The target is the papain-like cysteine protease AvrRpt2 from Streptomycetaceae.

Target sequence: MSSGGFPFVMELQQKPNWCWAATAVSIKKYYEPNSGWLQCLLVDDQLQRGCCENPSVCDEDAFLGTALDAVECLERIVDAPVALQPTVATEINALRPVVAAVIWEGGGGHAVVISAYTDEIISGFPGIVFHEQWVQVQDSEYGPSFIEYDTLRTSYHGSGTWASTFFTKR

Starting binder sequence, 63 residues: QFERDGIFNFEDFLRLKEIFEEEAEKHGYKSEEEAGAVFFYMFRKFPNFSFDEFKEAIEEWFQ

Predicted starting complex, target first:
Amino acid sequence: MSSGGFPFVMELQQKPNWCWAATAVSIKKYYEPNSGWLQCLLVDDQLQRGCCENPSVCDEDAFLGTALDAVECLERIVDAPVALQPTVATEINALRPVVAAVIWEGGGGHAVVISAYTDEIISGFPGIVFHEQWVQVQDSEYGPSFIEYDTLRTSYHGSGTWASTFFTKR
Amino acid sequence: QFERDGIFNFEDFLRLKEIFEEEAEKHGYKSEEEAGAVFFYMFRKFPNFSFDEFKEAIEEWFQ
């Protein structure tokens, strides 16, 4: 069995469209626990509308890449899902969160953090080998879950397809 | 495809797997492969179990 993981706290998003802000702030606080960033401050940094005083006028989706860059935690972006081995495993073993951006069948997107993985090969029946790949997902809307890698890839919450990947740094 | 609500985390998964392997060794399973296959069968069969419910199911499996 190959596995790795770390404690990660994902903030609950404070507005329906703030998954990007919650995700970026949570990653910043993972790397820097004493960070003064707040979701509304990051949204205000991106939108410039006084978002802490009036969050409702700022309840909008935005690009996670510029948010992660603003909190100084963006390493690079890949416009595709990535493989559990070696790619996700390498990042998690180095204690770096990986962001999976999913798109819904009905439109719109959502971002989640991978904070742990397990990868095990099982030979339970002669000539048959099963690859058990599971990930810890941190979600600012739905909370944490421990799910099959293929579920995150192709059917997250029934309809989400992993479309792009954000690598993070301290 | 199997999806589990936030009842489990990675650490609880590792603890449950360890508990299962200890019980399997006590009750005559001969290989880690055999124990692993049964564990993941149970893990998929009870997608809505909490940690404690799954632990009880493990204990009952070996009675």

The structures are modelled, and every change in binding reported here is a computational prediction, not an observation.

### Variant 1: phenylalanine 40 to tyrosine

Phenylalanine 40 sits on the binder's second helix, where its ring rests against the target's Ile122, Glu132 and Trp134. The mutation adds a hydroxyl to that ring. Should phenylalanine 40 be changed to tyrosine, recognition of the target is predicted to improve greatly. Tyr40 keeps all three contacts and gains a hydrogen bond to the target's Glu120. The likely reason is that the hydroxyl gives this acidic residue a polar partner at no cost to the aromatic contact. Tyr40 is carried forward.

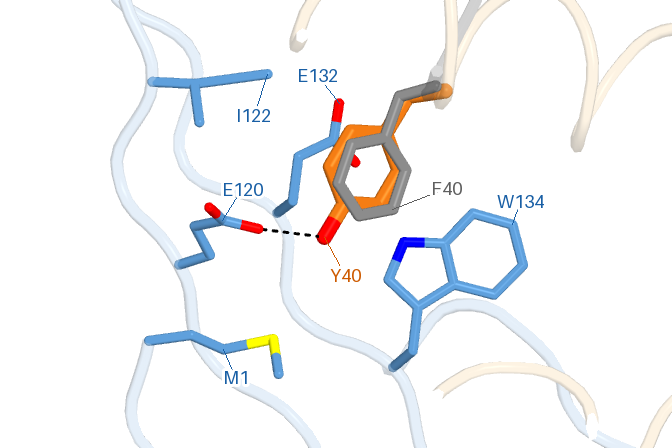
Phenylalanine 40 to tyrosine, with the old side chain in gray, the new one in orange and target residues Met1, Glu120, Ile122, Glu132 and Trp134 in blue. Here and below, any dashes link polar atoms that lie close in one sampled model; only those that persist from model to model count as bonds in the text.

### Variant 2: proline 47 to arginine

Proline 47 lies in a loop of the binder and has no lasting contact with the target. The predicted outcome of proline 47 to arginine for engagement of the target is an improvement. Arg47 itself does little that can be seen, only grazing the target's Phe146 and Ile147. Elsewhere, the binder's Phe10 now rests on Gln136 and its Phe13 on Met1. These modest shifts do not fully explain the gain. Arg47 joins Tyr40 in the best design so far.

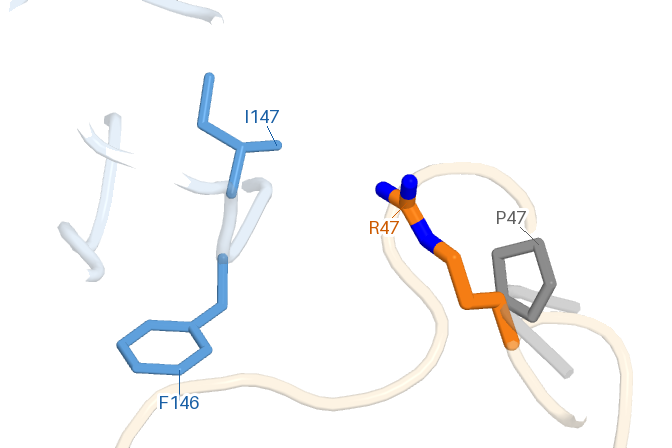
Proline 47 to arginine, beside target residues Phe146 and Ile147.

### Variant 3: tyrosine 40 to glutamine, with arginine 44 to proline

Both residues sit on the second helix. Tyr40 hydrogen-bonds to Glu120 and lies against Ile122, Glu132 and Trp134. Arg44 forms salt bridges with the target's Glu132 and Glu148 and also covers Trp134. The variant carrying both mutations is thought to leave this binder far less able to bind the target. The model does not settle on a reliable placement, so no new contacts can be read. Proline tends to disrupt helices, which may contribute, but the two mutations cannot be separated. The best design so far is unchanged.

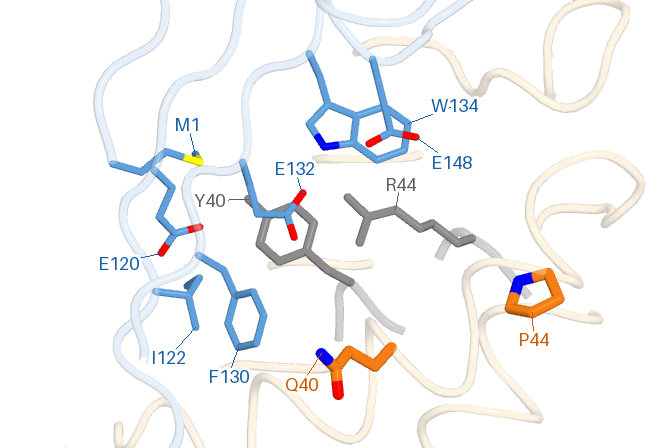
Tyrosine 40 to glutamine and arginine 44 to proline, laid onto the earlier design's pose, with target residues including Glu120, Glu132, Trp134 and Glu148.

### Variant 4: asparagine 9 to serine

Asparagine 9 is in the loop just before the first helix, lightly touching the target's Gln136 and Phe146. Here its replacement by serine is examined. Predicted binding to the target is essentially unaffected by it. Ser9 makes the same two light contacts. One small polar side chain has replaced another at the margin of the interface, which probably explains why little changes. Asn9 stays in the best design so far.

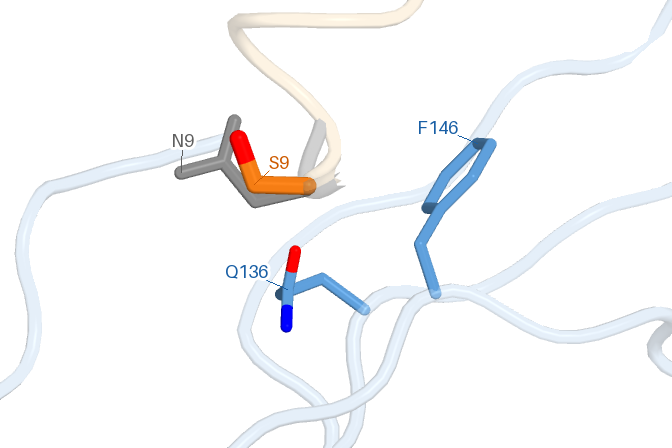
Asparagine 9 to serine, near target residues Gln136 and Phe146.

### Variant 5: glutamate 34 to leucine, with phenylalanine 43 to tyrosine

Both positions are on the second helix. Glu34 makes only slight contact with the target's Phe125, while Phe43 lies against Trp134 and Phe146. Should both mutations be made, recognition of the target is predicted to deteriorate severely. Leu34 has no lasting contact, and Tyr43 still meets Trp134 and Phe146. The binder's Phe13 loses its contact with Met1. The contacts hardly account for so large a loss. The added hydroxyl may suit this hydrophobic spot poorly, but the pairing leaves that untested. Neither mutation is kept.

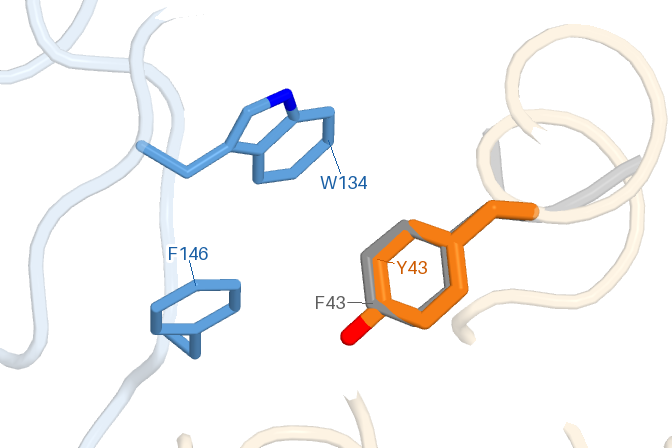
Phenylalanine 43 to tyrosine, facing target residues Trp134 and Phe146.

### Variant 6: asparagine 9 to isoleucine

The same loop position, with its light contacts to Gln136 and Phe146, now receives a larger, hydrophobic side chain. The predicted outcome of asparagine 9 to isoleucine for engagement of the target is no real change. Ile9 settles more firmly on Gln136 and Pro144. Nearby, the binder's Ile7 reaches Ser145, and Phe8 forms a backbone-to-backbone hydrogen bond with Phe146, while Phe10 gives up Gly5. The added contacts bring no predicted benefit, and the contact pattern does not show why. Asn9 remains.

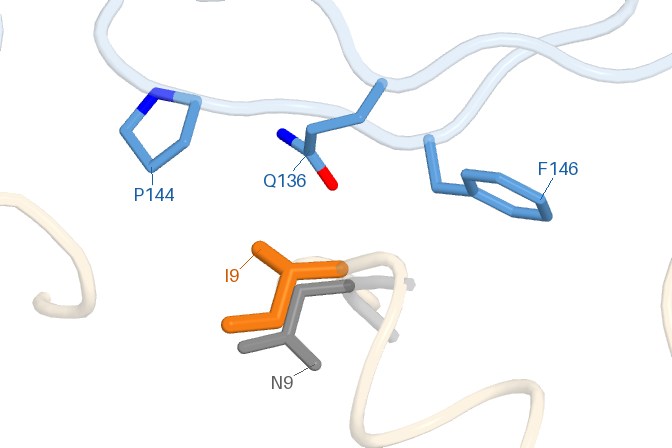
Asparagine 9 to isoleucine, near target residues Gln136, Pro144 and Phe146.

### Variant 7: phenylalanine 2 to arginine, with glycine 36 to arginine

Phenylalanine 2 is in the loop at the start of the binder and, in the best design so far, has no lasting contact. Glycine 36, on the second helix, only brushes the target's Ile122. The variant with both arginines is thought to leave this binder better able to bind the target. Arg2 still shows no lasting contact. Arg36 forms a salt bridge with Glu120, lies along Glu120 and Ile122, and hydrogen-bonds through its side chain to the backbone of Ile121. Opposite charges meeting at Glu120 probably help, though the shares of the two mutations are not separated. Both are carried forward.

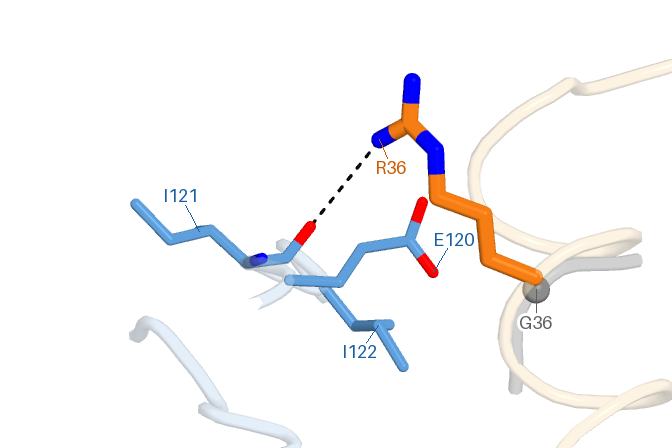
Glycine 36 to arginine, beside target residues Glu120, Ile121 and Ile122.

### Variant 8: phenylalanine 13 to glutamine

Phenylalanine 13, on the first helix, touches the target's Met1, Thr118 and Phe146. Here its change to glutamine is examined. Predicted binding to the target is strongly diminished by it. Gln13 gains a hydrogen bond to Thr118 and still meets Thr118 and Phe146, but it no longer reaches Met1. The new hydrogen bond evidently does not compensate in the model, probably because a polar chain is a poor substitute for an aromatic ring in this hydrophobic setting. Phe13 stays.

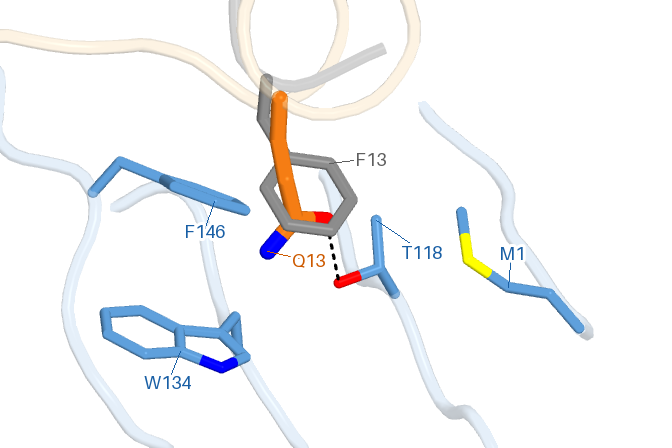
Phenylalanine 13 to glutamine, among target residues Met1, Thr118, Trp134 and Phe146.

### Variant 9: lysine 17 to arginine

Lysine 17, also on the first helix, lies against the target's Met1 and forms a salt bridge with Glu120. Should lysine 17 be changed to arginine, recognition of the target is predicted to deteriorate. Arg17 keeps the salt bridge but loses Met1, while the binder's Glu33 gains a side-chain hydrogen bond to the backbone of Ser123. The positive charge is preserved, so the lost contact with Met1 is the likelier source of the decline. Lys17 is retained.

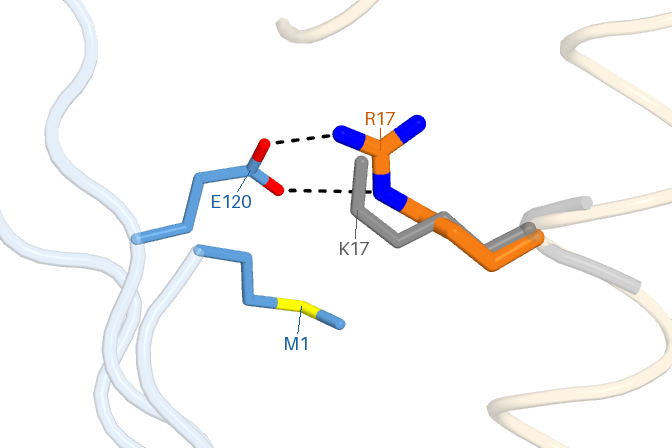
Lysine 17 to arginine, near target residues Met1 and Glu120.

### Variant 10: asparagine 9 to lysine, with tyrosine 40 to glycine

Asn9 lightly touches Gln136 and Phe146 from its loop. Tyr40, on the second helix, hydrogen-bonds to Glu120 and covers Glu120, Ile122, Glu132 and Trp134. The predicted outcome of this pair of mutations for engagement of the target is a large loss. The modelled placement is too uncertain for new contacts to be described. Glycine has no side chain to replace the tyrosine ring or its hydroxyl, a plausible cause, although Lys9 may also contribute. The best design so far stands.

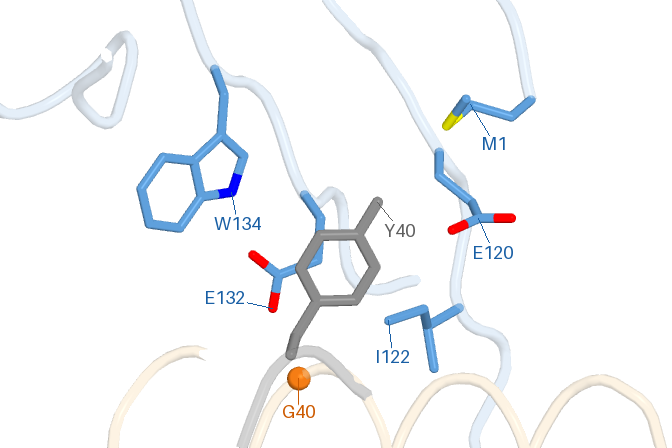
Tyrosine 40 to glycine, laid onto the earlier design's pose, with target residues Met1, Glu120, Ile122, Glu132 and Trp134.

### Variant 11: phenylalanine 8 to methionine, with phenylalanine 10 to methionine

Phe8, in the loop, lightly touches Phe146. Phe10, at the start of the first helix, covers Ser3, Gly4, Gly5, Ala116, Thr118, Gln136 and Phe146, and its backbone hydrogen-bonds to Gln136. The double variant is thought to leave this binder about as able to bind the target. Met10 keeps Ala116, Thr118, Phe146 and the backbone hydrogen bond, and Met8 adds a backbone hydrogen bond to Gln136. Methionine is also hydrophobic, which may be why the pair is tolerated. Both phenylalanines remain in the best design so far.

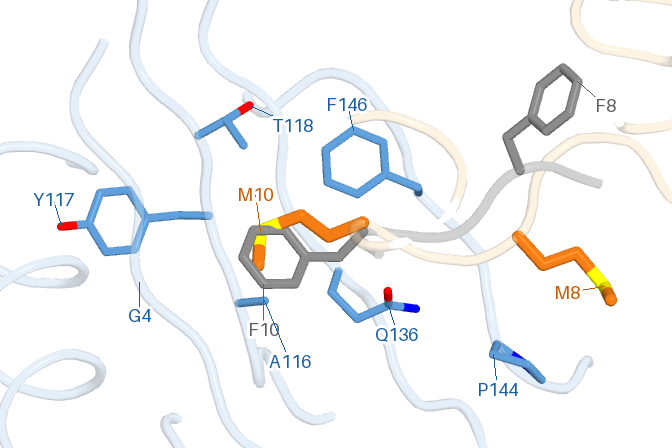
Phenylalanine 8 and phenylalanine 10 to methionine, with target residues including Ala116, Thr118, Gln136 and Phe146.

### Variant 12: tyrosine 40 to phenylalanine

This mutation removes only the hydroxyl of Tyr40, which hydrogen-bonds to Glu120 while the side chain covers Glu120, Ile122, Glu132 and Trp134. Here that removal is examined alone. Predicted binding to the target is diminished by it. Phe40 still lies against Glu120, Glu132 and Trp134, but the hydrogen bond and the contact with Ile122 are gone. On the first helix, Phe10 loses Gly5 and Thr118, and Phe13 loses Met1. The missing polar partner for Glu120 is the simplest explanation. Tyr40 stays.

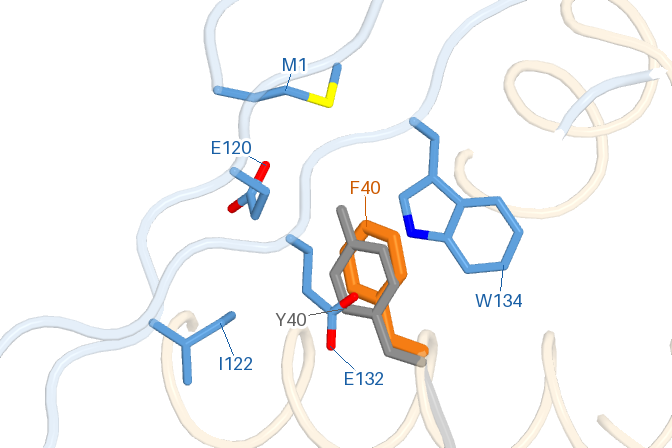
Tyrosine 40 to phenylalanine, among target residues Met1, Glu120, Ile122, Glu132 and Trp134.

### Variant 13: alanine 37 to arginine

Alanine 37, on the second helix, just touches the target's Ile122. Should alanine 37 be changed to arginine, recognition of the target is predicted to continue essentially unaltered. Arg37 lies more fully on Ile122, and its side chain hydrogen-bonds to the backbone of Ser123. Why these additions bring no gain is not evident from the contacts. Ala37 is kept.

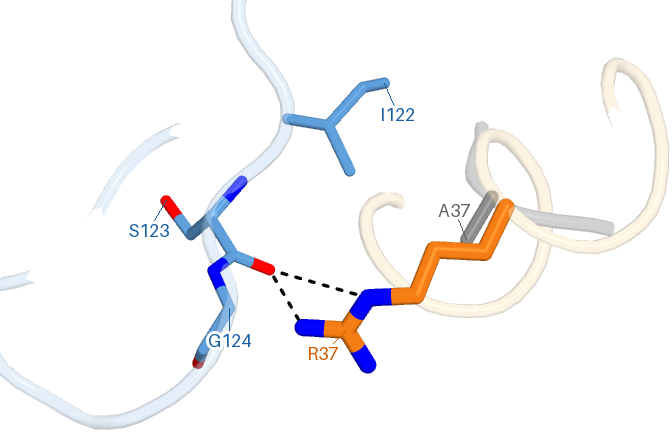
Alanine 37 to arginine, near target residues Ile122, Ser123 and Gly124.

### Variant 14: phenylalanine 10 to tyrosine, with tyrosine 40 to tryptophan

Phe10 covers a patch running from Ser3 to Gly5 and across Ala116, Thr118, Gln136 and Phe146. Tyr40 hydrogen-bonds to Glu120 and lies over Glu120, Ile122, Glu132 and Trp134. The predicted outcome of this double mutation for engagement of the target is a loss. Tyr10 gains a hydrogen bond to Ser3 but gives up Gly5 and Thr118. Trp40 keeps a hydrogen bond to Glu120 and adds Thr118, and Asn9 now hydrogen-bonds to Gln136. The contacts do not explain the decline, and neither mutation can be singled out. Neither is kept.

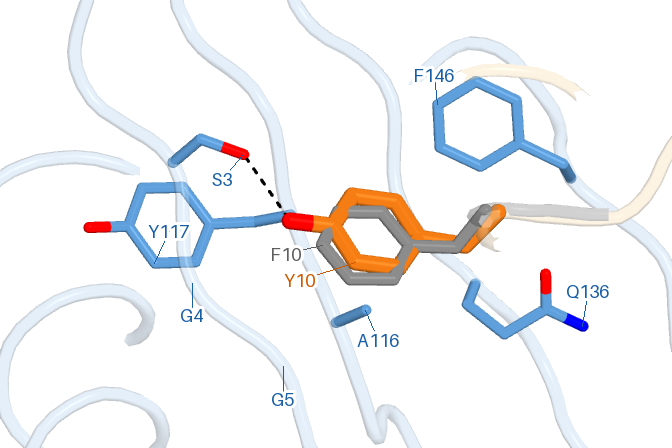
Phenylalanine 10 to tyrosine, with target residues including Ser3, Gly4, Ala116, Gln136 and Phe146.

### Variant 15: asparagine 9 to threonine, with lysine 30 to aspartate

Asn9 lightly touches Gln136 and Phe146, and Lys30, in the loop between the helices, has no lasting contact. The variant with both mutations is thought to leave this binder better able to bind the target. Thr9 rests on Pro144, while Asp30 remains without lasting contact. In the first loop, Glu3 gains a backbone hydrogen bond to His157, and Asp5 meets Thr151 and hydrogen-bonds through its side chain to the backbone of His157. Phe10 releases Ser3, Gly4 and Gly5. The new loop contacts may underlie the gain, but which mutation matters is unresolved. Both are carried forward.

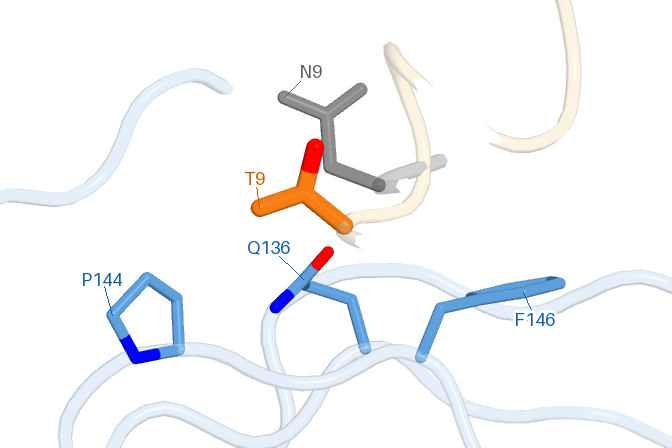
Asparagine 9 to threonine, near target residues Gln136, Pro144 and Phe146.

### Variant 16: glutamine 1 to asparagine, with phenylalanine 8 to valine

Gln1 has no lasting contact in the best design so far, and Phe8 shares a backbone-to-backbone hydrogen bond with Phe146. Here the two mutations are examined together. Predicted binding to the target is diminished by them. Asn1 grazes Glu141 and Tyr142. Val8 only skims Phe146, without the hydrogen bond, and the contacts of Glu3 and Asp5 with Thr151 and His157 disappear. This loosening of the first loop probably matters more than the contacts Phe10 and Phe13 regain with Gly4, Gly5 and Met1. Gln1 and Phe8 stay.

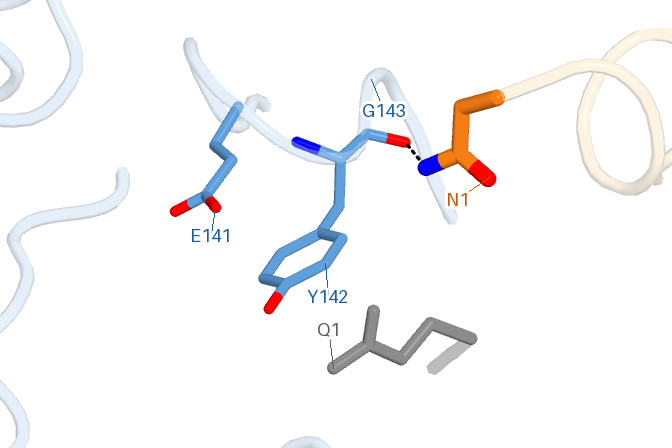
Glutamine 1 to asparagine, with the old binder laid onto the new pose, near target residues Glu141, Tyr142 and Gly143.

### Variant 17: phenylalanine 43 to leucine

Phe43, on the second helix, lies against Trp134 and Phe146. Should phenylalanine 43 be changed to leucine, recognition of the target is predicted to deteriorate. Leu43 still meets Trp134 but no longer Phe146, and Gly6 loses its backbone hydrogen bond to Ser145. Phe13 gains Met1 and Thr118, evidently without making up the difference. Leucine is smaller and lacks an aromatic ring, which plausibly leaves this hydrophobic spot less well filled. Phe43 is retained.

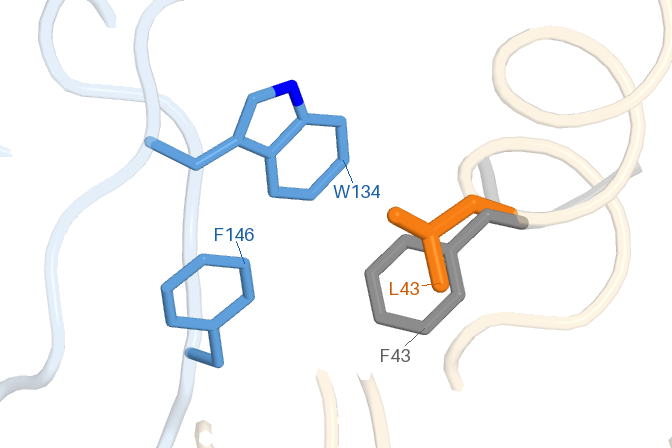
Phenylalanine 43 to leucine, facing target residues Trp134 and Phe146.

### Variant 18: phenylalanine 13 to leucine

In the best design so far, Phe13 on the first helix touches only Phe146. The predicted outcome of phenylalanine 13 to leucine for engagement of the target is a large loss. Leu13 actually touches more, meeting Met1, Thr118 and Phe146, and Phe10 regains Ser3, Gly4 and Gly5. Against this, Glu3 and Asp5 lose their contacts with Thr151 and His157. Losing the aromatic ring may be what costs most, though the contacts alone do not settle it. Phe13 stays.

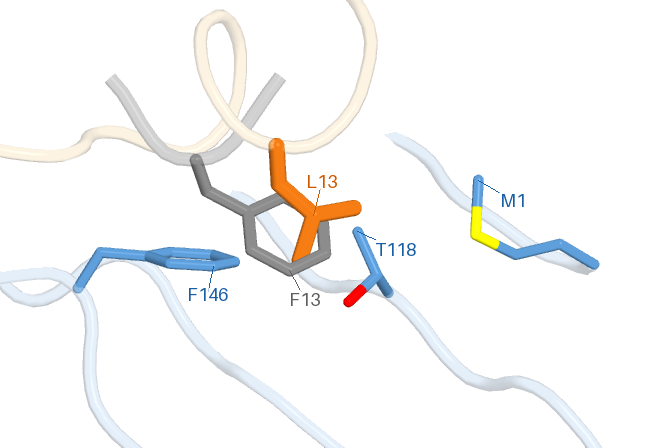
Phenylalanine 13 to leucine, near target residues Met1, Thr118 and Phe146.

### The final design

The overall best is the design from variant 15, with Arg2, Thr9, Asp30, Arg36, Tyr40 and Arg47. It is predicted to bind far better than the starting design. In its final model, Arg2 lies against Trp104 and His157 and hydrogen-bonds to Tyr142.

Final binder sequence: QRERDGIFTFEDFLRLKEIFEEEAEKHGYDSEEEARAVFYYMFRKFRNFSFDEFKEAIEEWFQ

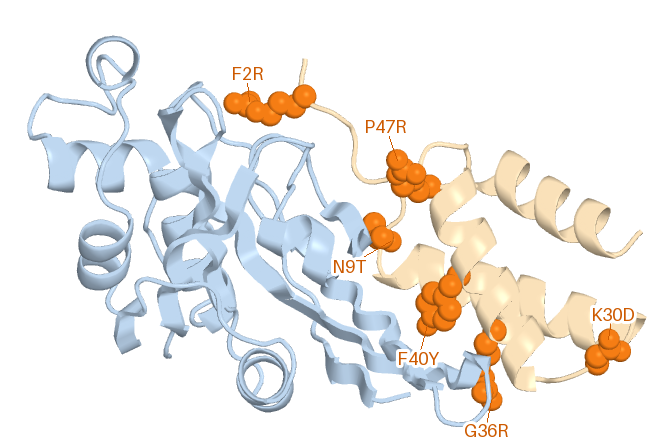
The whole final complex, with the target in pale blue, the binder in pale orange and the side chains that differ from the start as orange spheres.

### What this target wants from a binder

The predictions favor a hydrophobic, aromatic core ringed by well-placed charge. Position 40 carries the clearest lesson: it wants tyrosine, whose ring covers Ile122 and Trp134 while its hydroxyl serves Glu120. Removing the hydroxyl alone is predicted to hurt. Glutamine, glycine and tryptophan also fare worse there, though each was tried beside another mutation.

Positions 13 and 43 favor phenylalanine against Phe146 and, for position 43, Trp134. Leucine is predicted to be worse at both, and glutamine at 13 much worse. Tyrosine at 43 appears only in a poor pair. Position 10 seems to accept methionine, judging from one double variant.

Around this core, the target's acidic residues favor positive partners. Lysine suits position 17 better than arginine does, so charge alone is not enough. Arginine at 36 pairs with Glu120 and arginine at 44 with Glu132 and Glu148, but neither has been tested alone. Arginine at 47 is favored for reasons the contacts leave open.

Position 9 is forgiving: serine and isoleucine change little, and threonine is favored only together with Asp30. What to avoid is trading the core aromatics for polar or smaller side chains, placing proline within the second helix, or counting contacts as proof of gain. Arginine at 37 and leucine at 13 both add contacts without any predicted benefit.